The target is the HicB-like antitoxin of toxin-antitoxin system domain-containing protein from Veillonellaceae.

Target sequence: MQERGEMMTYFYPAIFKHDAEKKIFTAVFPDLPGCQAQGRSMDEAAKKARDAMAASLLEMEEKEISIPLPSDERLLQHRLRHAKVCVMLVDMNSYRAFRAYKVKHAESKSAEWAASARKSRKSSFLSRVFGLR

Starting nanobody, numbered sequentially along the chain: QVQLQESGGGLVQAGGSLRLSCTTSGFTVSDYDLSWFRQAPGEEREFVGAIYSRIDLIDYADSVKGRFTISRDNAKNTFYLQMNSLKTEDTAVYYCAAKESGPDLAREDYEYWGQGTQVTVSS

All structures and binding effects here are model predictions, and experiments might show something different.

What happens when the binder takes two swaps, p.Asp56Tyr in CDR2 and p.Ala106Val in CDR3?

Result: The mutant scores below the starting design, which stays as the baseline, the best design so far. Both swaps add hydrophobic bulk, but neither design has a reliable placement on the target, so contacts cannot explain the drop.

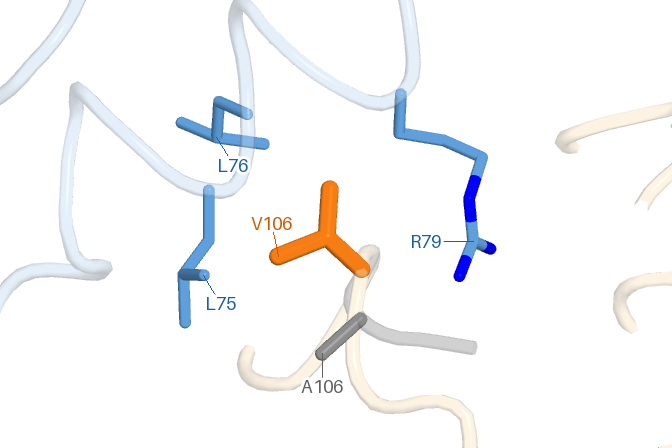
The p.Ala106Val swap with target Leu75, Leu76 and Arg79; close-ups show the old side chain in gray, the new in orange and target residues in blue. These views use one predicted model apiece and draw its polar contacts as dashes; the description keeps to bonds found in a majority of the models.

How does p.Asp59Glu in CDR2 fare together with p.Ala106Tyr?

Result: The pair is predicted to impair binding. It lengthens an acid and adds an aromatic ring, with no trustworthy contacts before or after to show which matters.

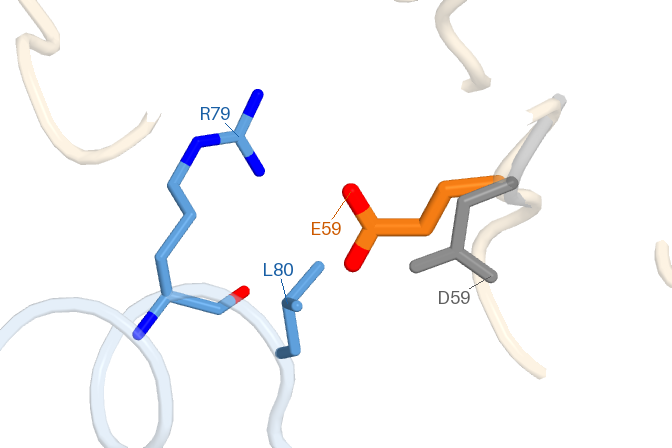
The p.Asp59Glu swap with target Arg79 and Leu80.

What about p.Ile55Val in CDR2 with p.Pro103Lys in CDR3?

Result: These swaps are expected to hurt. One removes a methyl group and the other trades a rigid ring for a flexible, positive side chain, but placement remains too uncertain to suggest a cause.

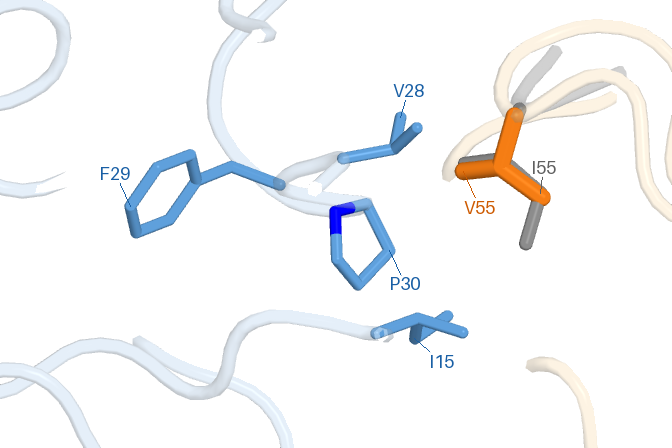
The p.Ile55Val swap with target Ile15, Val28, Phe29 and Pro30.

What does p.Asp59Phe do alone?

Result: The mutant is less likely to bind, by the model. An aromatic ring in place of the acid yields no dependable contacts to interpret.

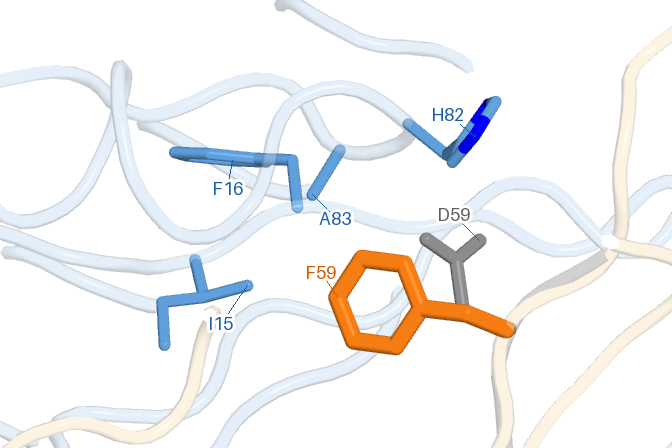
The p.Asp59Phe swap with target Ile15, Phe16, His82 and Ala83.

How does the binder respond to p.Ile55Asp?

Result: It scores below the baseline. Position 55 may prefer a hydrophobic side chain to a charged one, though there is no settled complex to confirm this.

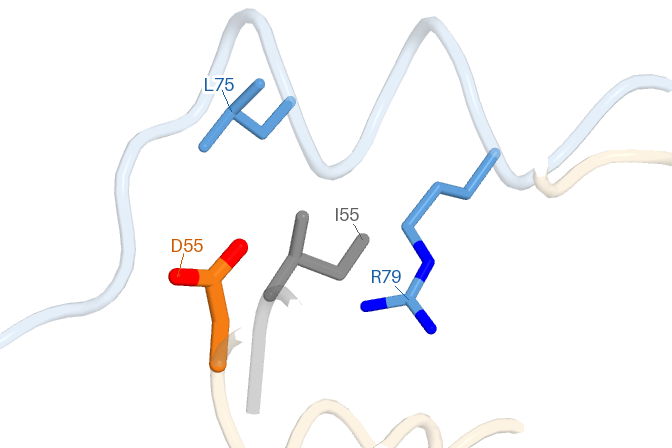
The p.Ile55Asp swap with target Leu75 and Arg79.

What follows from p.Leu57Ile in CDR2?

Result: Predicted binding is about the same. The side chain keeps its size and hydrophobicity, the placement stays unresolved, and the starting design remains the baseline.

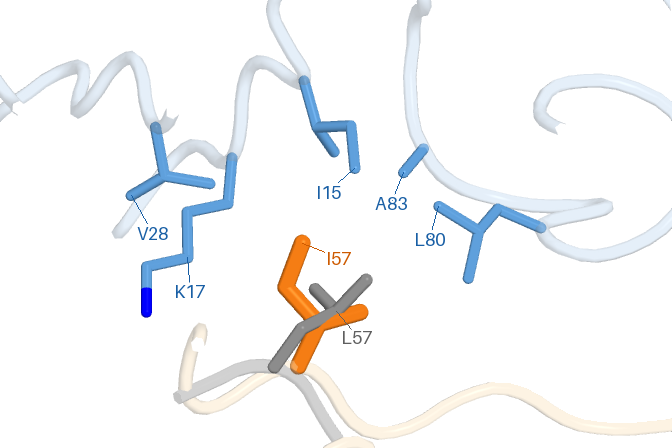
The p.Leu57Ile swap with target Ile15, Lys17, Val28, Leu80 and Ala83.

What comes of shortening a CDR3 acid through p.Glu108Asp?

Result: The swap is predicted to improve binding and enters the baseline. The previously unplaced binder now adopts a credible position, with its Asp108 forming a salt bridge to target Arg79. Since the charge is unchanged, the shorter side chain may simply present it better.

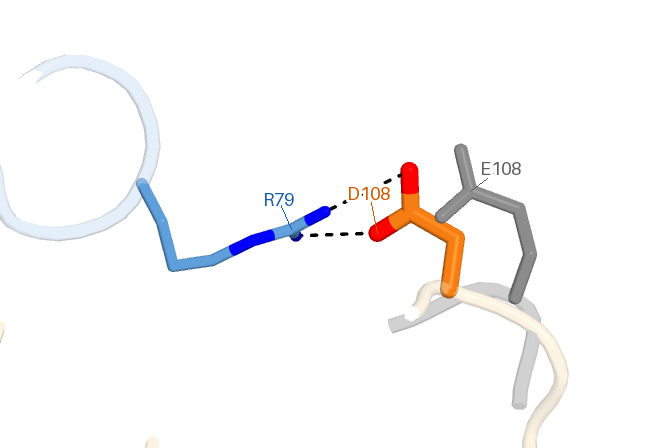
The p.Glu108Asp swap with target Arg79.

How do p.Lys99Gln and p.Pro103Gly, both in CDR3, affect this baseline?

Result: The modelled interface improves, and both are carried forward. Binder Lys99 has no lasting target contact, whereas Gln99 hydrogen-bonds to target Arg79. Gly103 gives up the proline's packing against target Asp31 and its backbone hydrogen bond to target Ser71.

Elsewhere, binder Phe47 and Ala106 come to rest against target Arg81 and Leu76, respectively, and binder Asp104 hydrogen-bonds to target Ser71. Lost are the Asp108 salt bridge, binder Arg54's hydrogen bond to the backbone of target Pro30, and binder Asp59's contact with target Leu80. A neutral amide plausibly suits a neighboring arginine better than lysine does, and glycine may let the loop resettle, but neither swap can be credited alone.

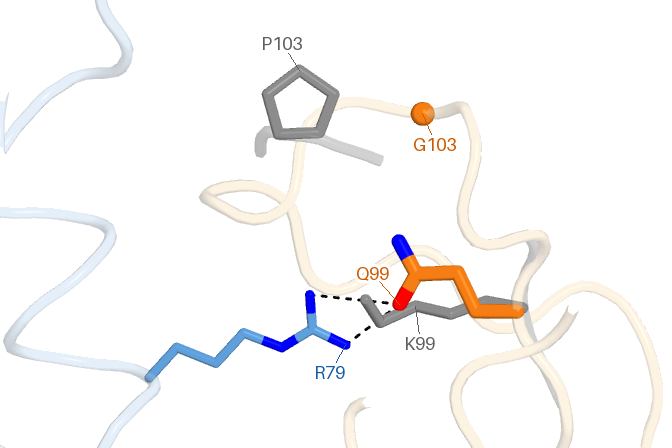
The p.Pro103Gly and p.Lys99Gln swaps with target Arg79.

What is the effect of p.Tyr52Asp with p.Ile55Tyr in CDR2?

Result: The mutant scores far below the baseline. Beforehand, binder Tyr52 lies against target Arg79 and Leu80, while binder Ile55 touches target Ile15, Val28 and Pro30 and makes a backbone hydrogen bond to target Lys17. Afterward, no reliable placement remains. Removing one ring, crowding in another, or both could be responsible.

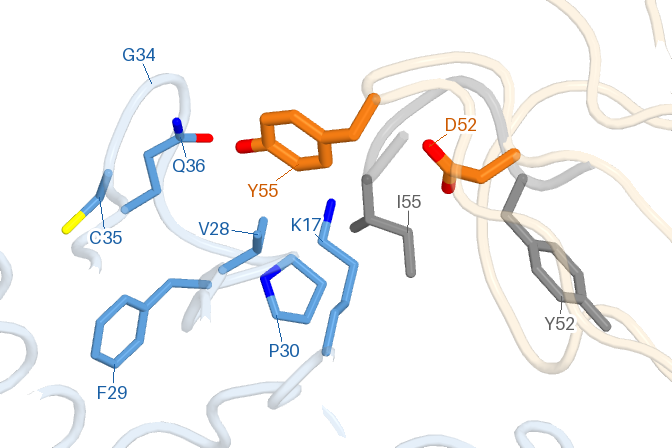
The p.Ile55Tyr and p.Tyr52Asp swaps with target residues including Lys17, Val28 and Pro30.

Where does p.Ser101Thr in CDR3 lead?

Result: It is expected to help and joins the baseline. Neither residue contacts the target consistently, so direct contacts do not explain the gain. Threonine's branching might influence the loop's shape.

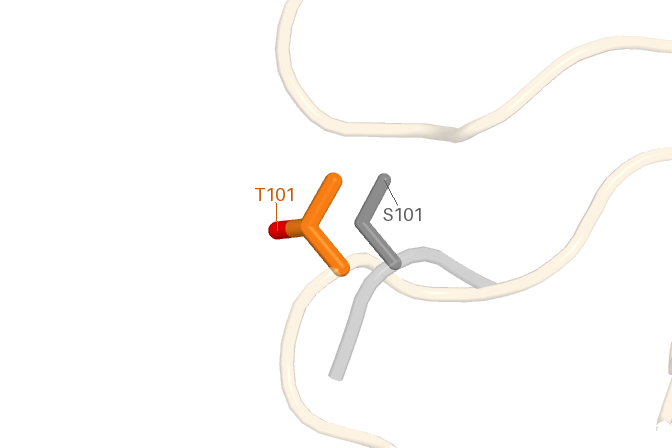
The p.Ser101Thr swap, with no target residue near enough to draw.

What if the only swap is p.Ile55Trp?

Result: The modelled interface deteriorates sharply. In this baseline, binder Ile55 nestles against target Ile15, Val28 and Leu80 and retains its backbone bond to target Lys17. With tryptophan, the binder loses its defined position, suggesting that this hydrophobic patch cannot accommodate so large a ring system.

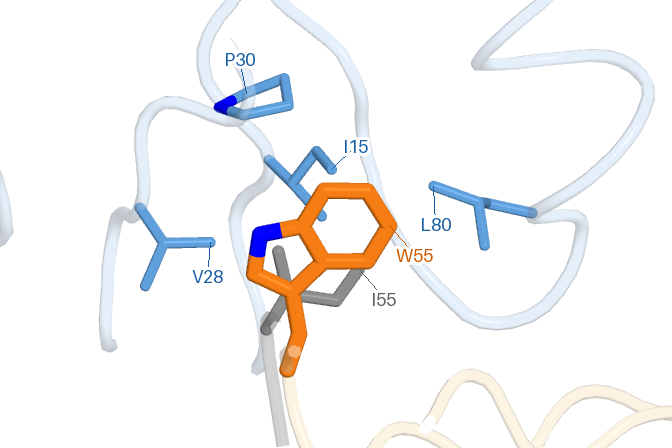
The p.Ile55Trp swap with target Ile15, Val28, Pro30 and Leu80.

How does p.Ile55Gly combine with p.Asp108Trp?

Result: The mutant is much less likely to bind, by the model, and has no convincing placement. Glycine removes Ile55's hydrophobic side chain. Tryptophan replaces an Asp108 that, in the current baseline, touches target Arg79 and again forms a salt bridge with it. Either loss could matter.

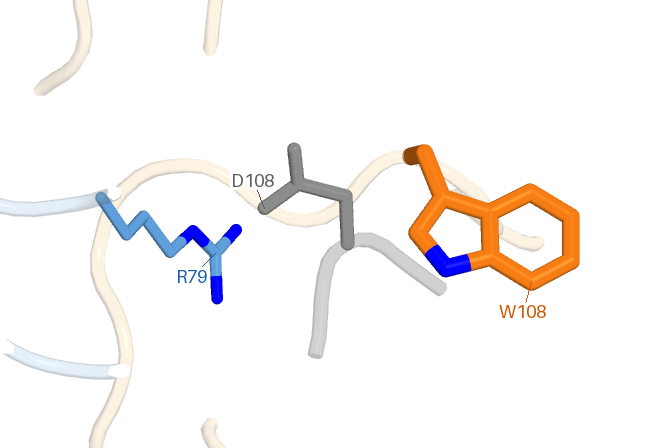
The p.Asp108Trp swap with target Arg79.

What do p.Leu57Glu and p.Gln99Trp do together?

Result: They are predicted to impair binding severely. Binder Leu57's contact with target Lys17 and binder Gln99's hydrogen bond to target Arg79 give way to an unresolved complex. Glutamate could in principle pair with lysine, but its effect cannot be separated from that of the bulky tryptophan.

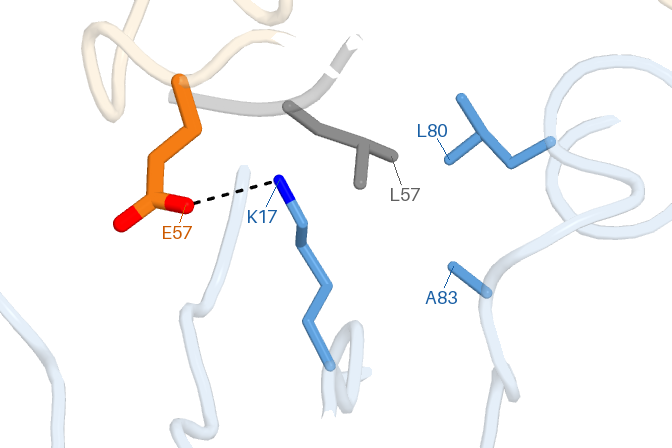
The p.Leu57Glu swap with target Lys17, Leu80 and Ala83.

And what of p.Leu57Phe?

Result: This mutant scores above the baseline and replaces it. Leucine touches only target Lys17, while phenylalanine also reaches target Leu80, His82 and Ala83. The broad ring probably covers surface that leucine leaves open.

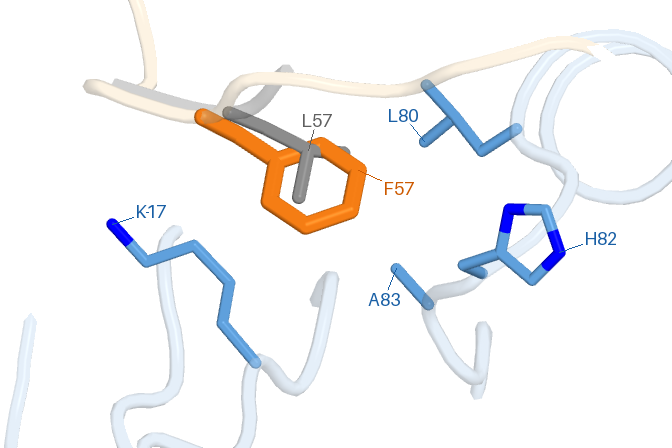
The p.Leu57Phe swap with target Lys17, Leu80, His82 and Ala83.

What happens with p.Val29Leu in CDR1 plus p.Gln99Leu?

Result: The pair is expected to hurt considerably. Binder position 29 has no persistent target contact either way. Leu99 only grazes target Arg79, and its side chain cannot supply glutamine's hydrogen bond. Binder Leu105 also leaves target Pro30, although a potentially repulsive approach of binder Asp104 to target Asp31 disappears. The missing hydrogen bond is a plausible cause, but Leu29 may contribute.

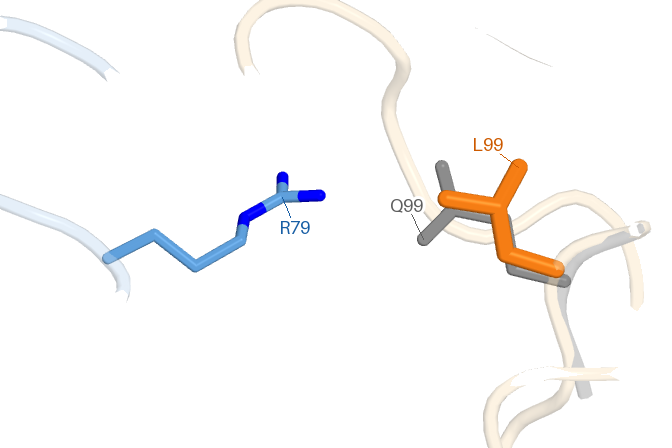
The p.Gln99Leu swap with target Arg79.

How does p.Ile55Val fare alongside p.Phe57Leu?

Result: The modelled interface deteriorates greatly. Binder Val55 keeps the contacts with target Ile15, Val28 and Lys17 but exchanges target Leu80 for Pro30. Binder Leu57 retains target Lys17, Leu80 and Ala83 but loses His82. Two smaller side chains may fit more loosely, though these modest contact changes only partly explain so large a drop.

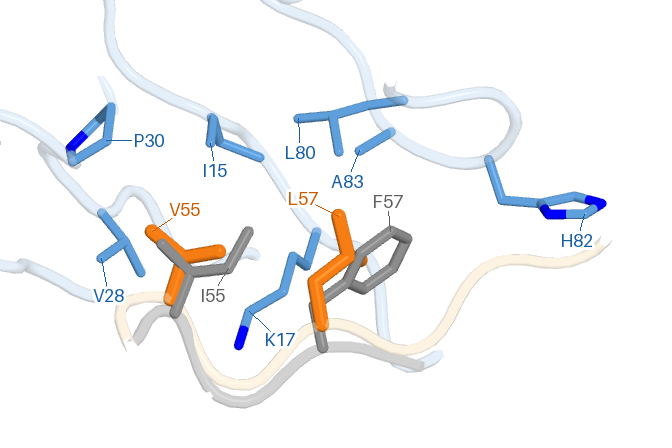
The p.Ile55Val and p.Phe57Leu swaps with target Ile15, Lys17, Val28, Pro30, Leu80, His82 and Ala83.

The best design overall carries p.Leu57Phe, p.Lys99Gln, p.Ser101Thr, p.Pro103Gly and p.Glu108Asp. It scores far above the start, and its interface is predicted with moderate confidence.

Final sequence: QVQLQESGGGLVQAGGSLRLSCTTSGFTVSDYDLSWFRQAPGEEREFVGAIYSRIDFIDYADSVKGRFTISRDNAKNTFYLQMNSLKTEDTAVYYCAAQETGGDLARDDYEYWGQGTQVTVSS

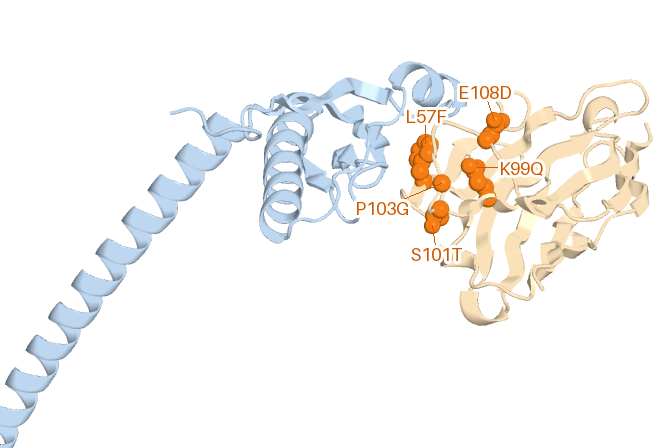
The final complex, with the target pale blue, the binder pale orange and side chains that differ from the start as orange spheres.

Against this target, the predictions favor closely fitted hydrophobic and aromatic side chains in CDR2. Binder Ile55 meets target Ile15, Val28 and Leu80; binder Phe57 spans target Lys17, Leu80, His82 and Ala83; and binder Tyr52 covers target Arg79 and Leu80.

They also favor polar partners for target Arg79, which hydrogen-bonds with binder Gln99, Tyr110 and the backbone of Arg107. In the same loop, Thr101 and the short acid Asp108 are preferred, although neither holds a steady target contact in the final model, and Gly103 is supported only together with Gln99. Around these sites, binder Leu105 and Ala106 supply nonpolar contacts to target Pro30, Leu75 and Leu76, while binder Asp59 and framework residues Phe47, Tyr60, Asp62 and Lys65 engage target Arg81 or His82.

The predictions argue most directly against tryptophan or aspartate at binder position 55. On the weaker evidence of paired swaps, they also discourage glycine, valine or tyrosine there, acids at 52 or 57, hydrophobic replacements for Gln99, and tryptophan at 108.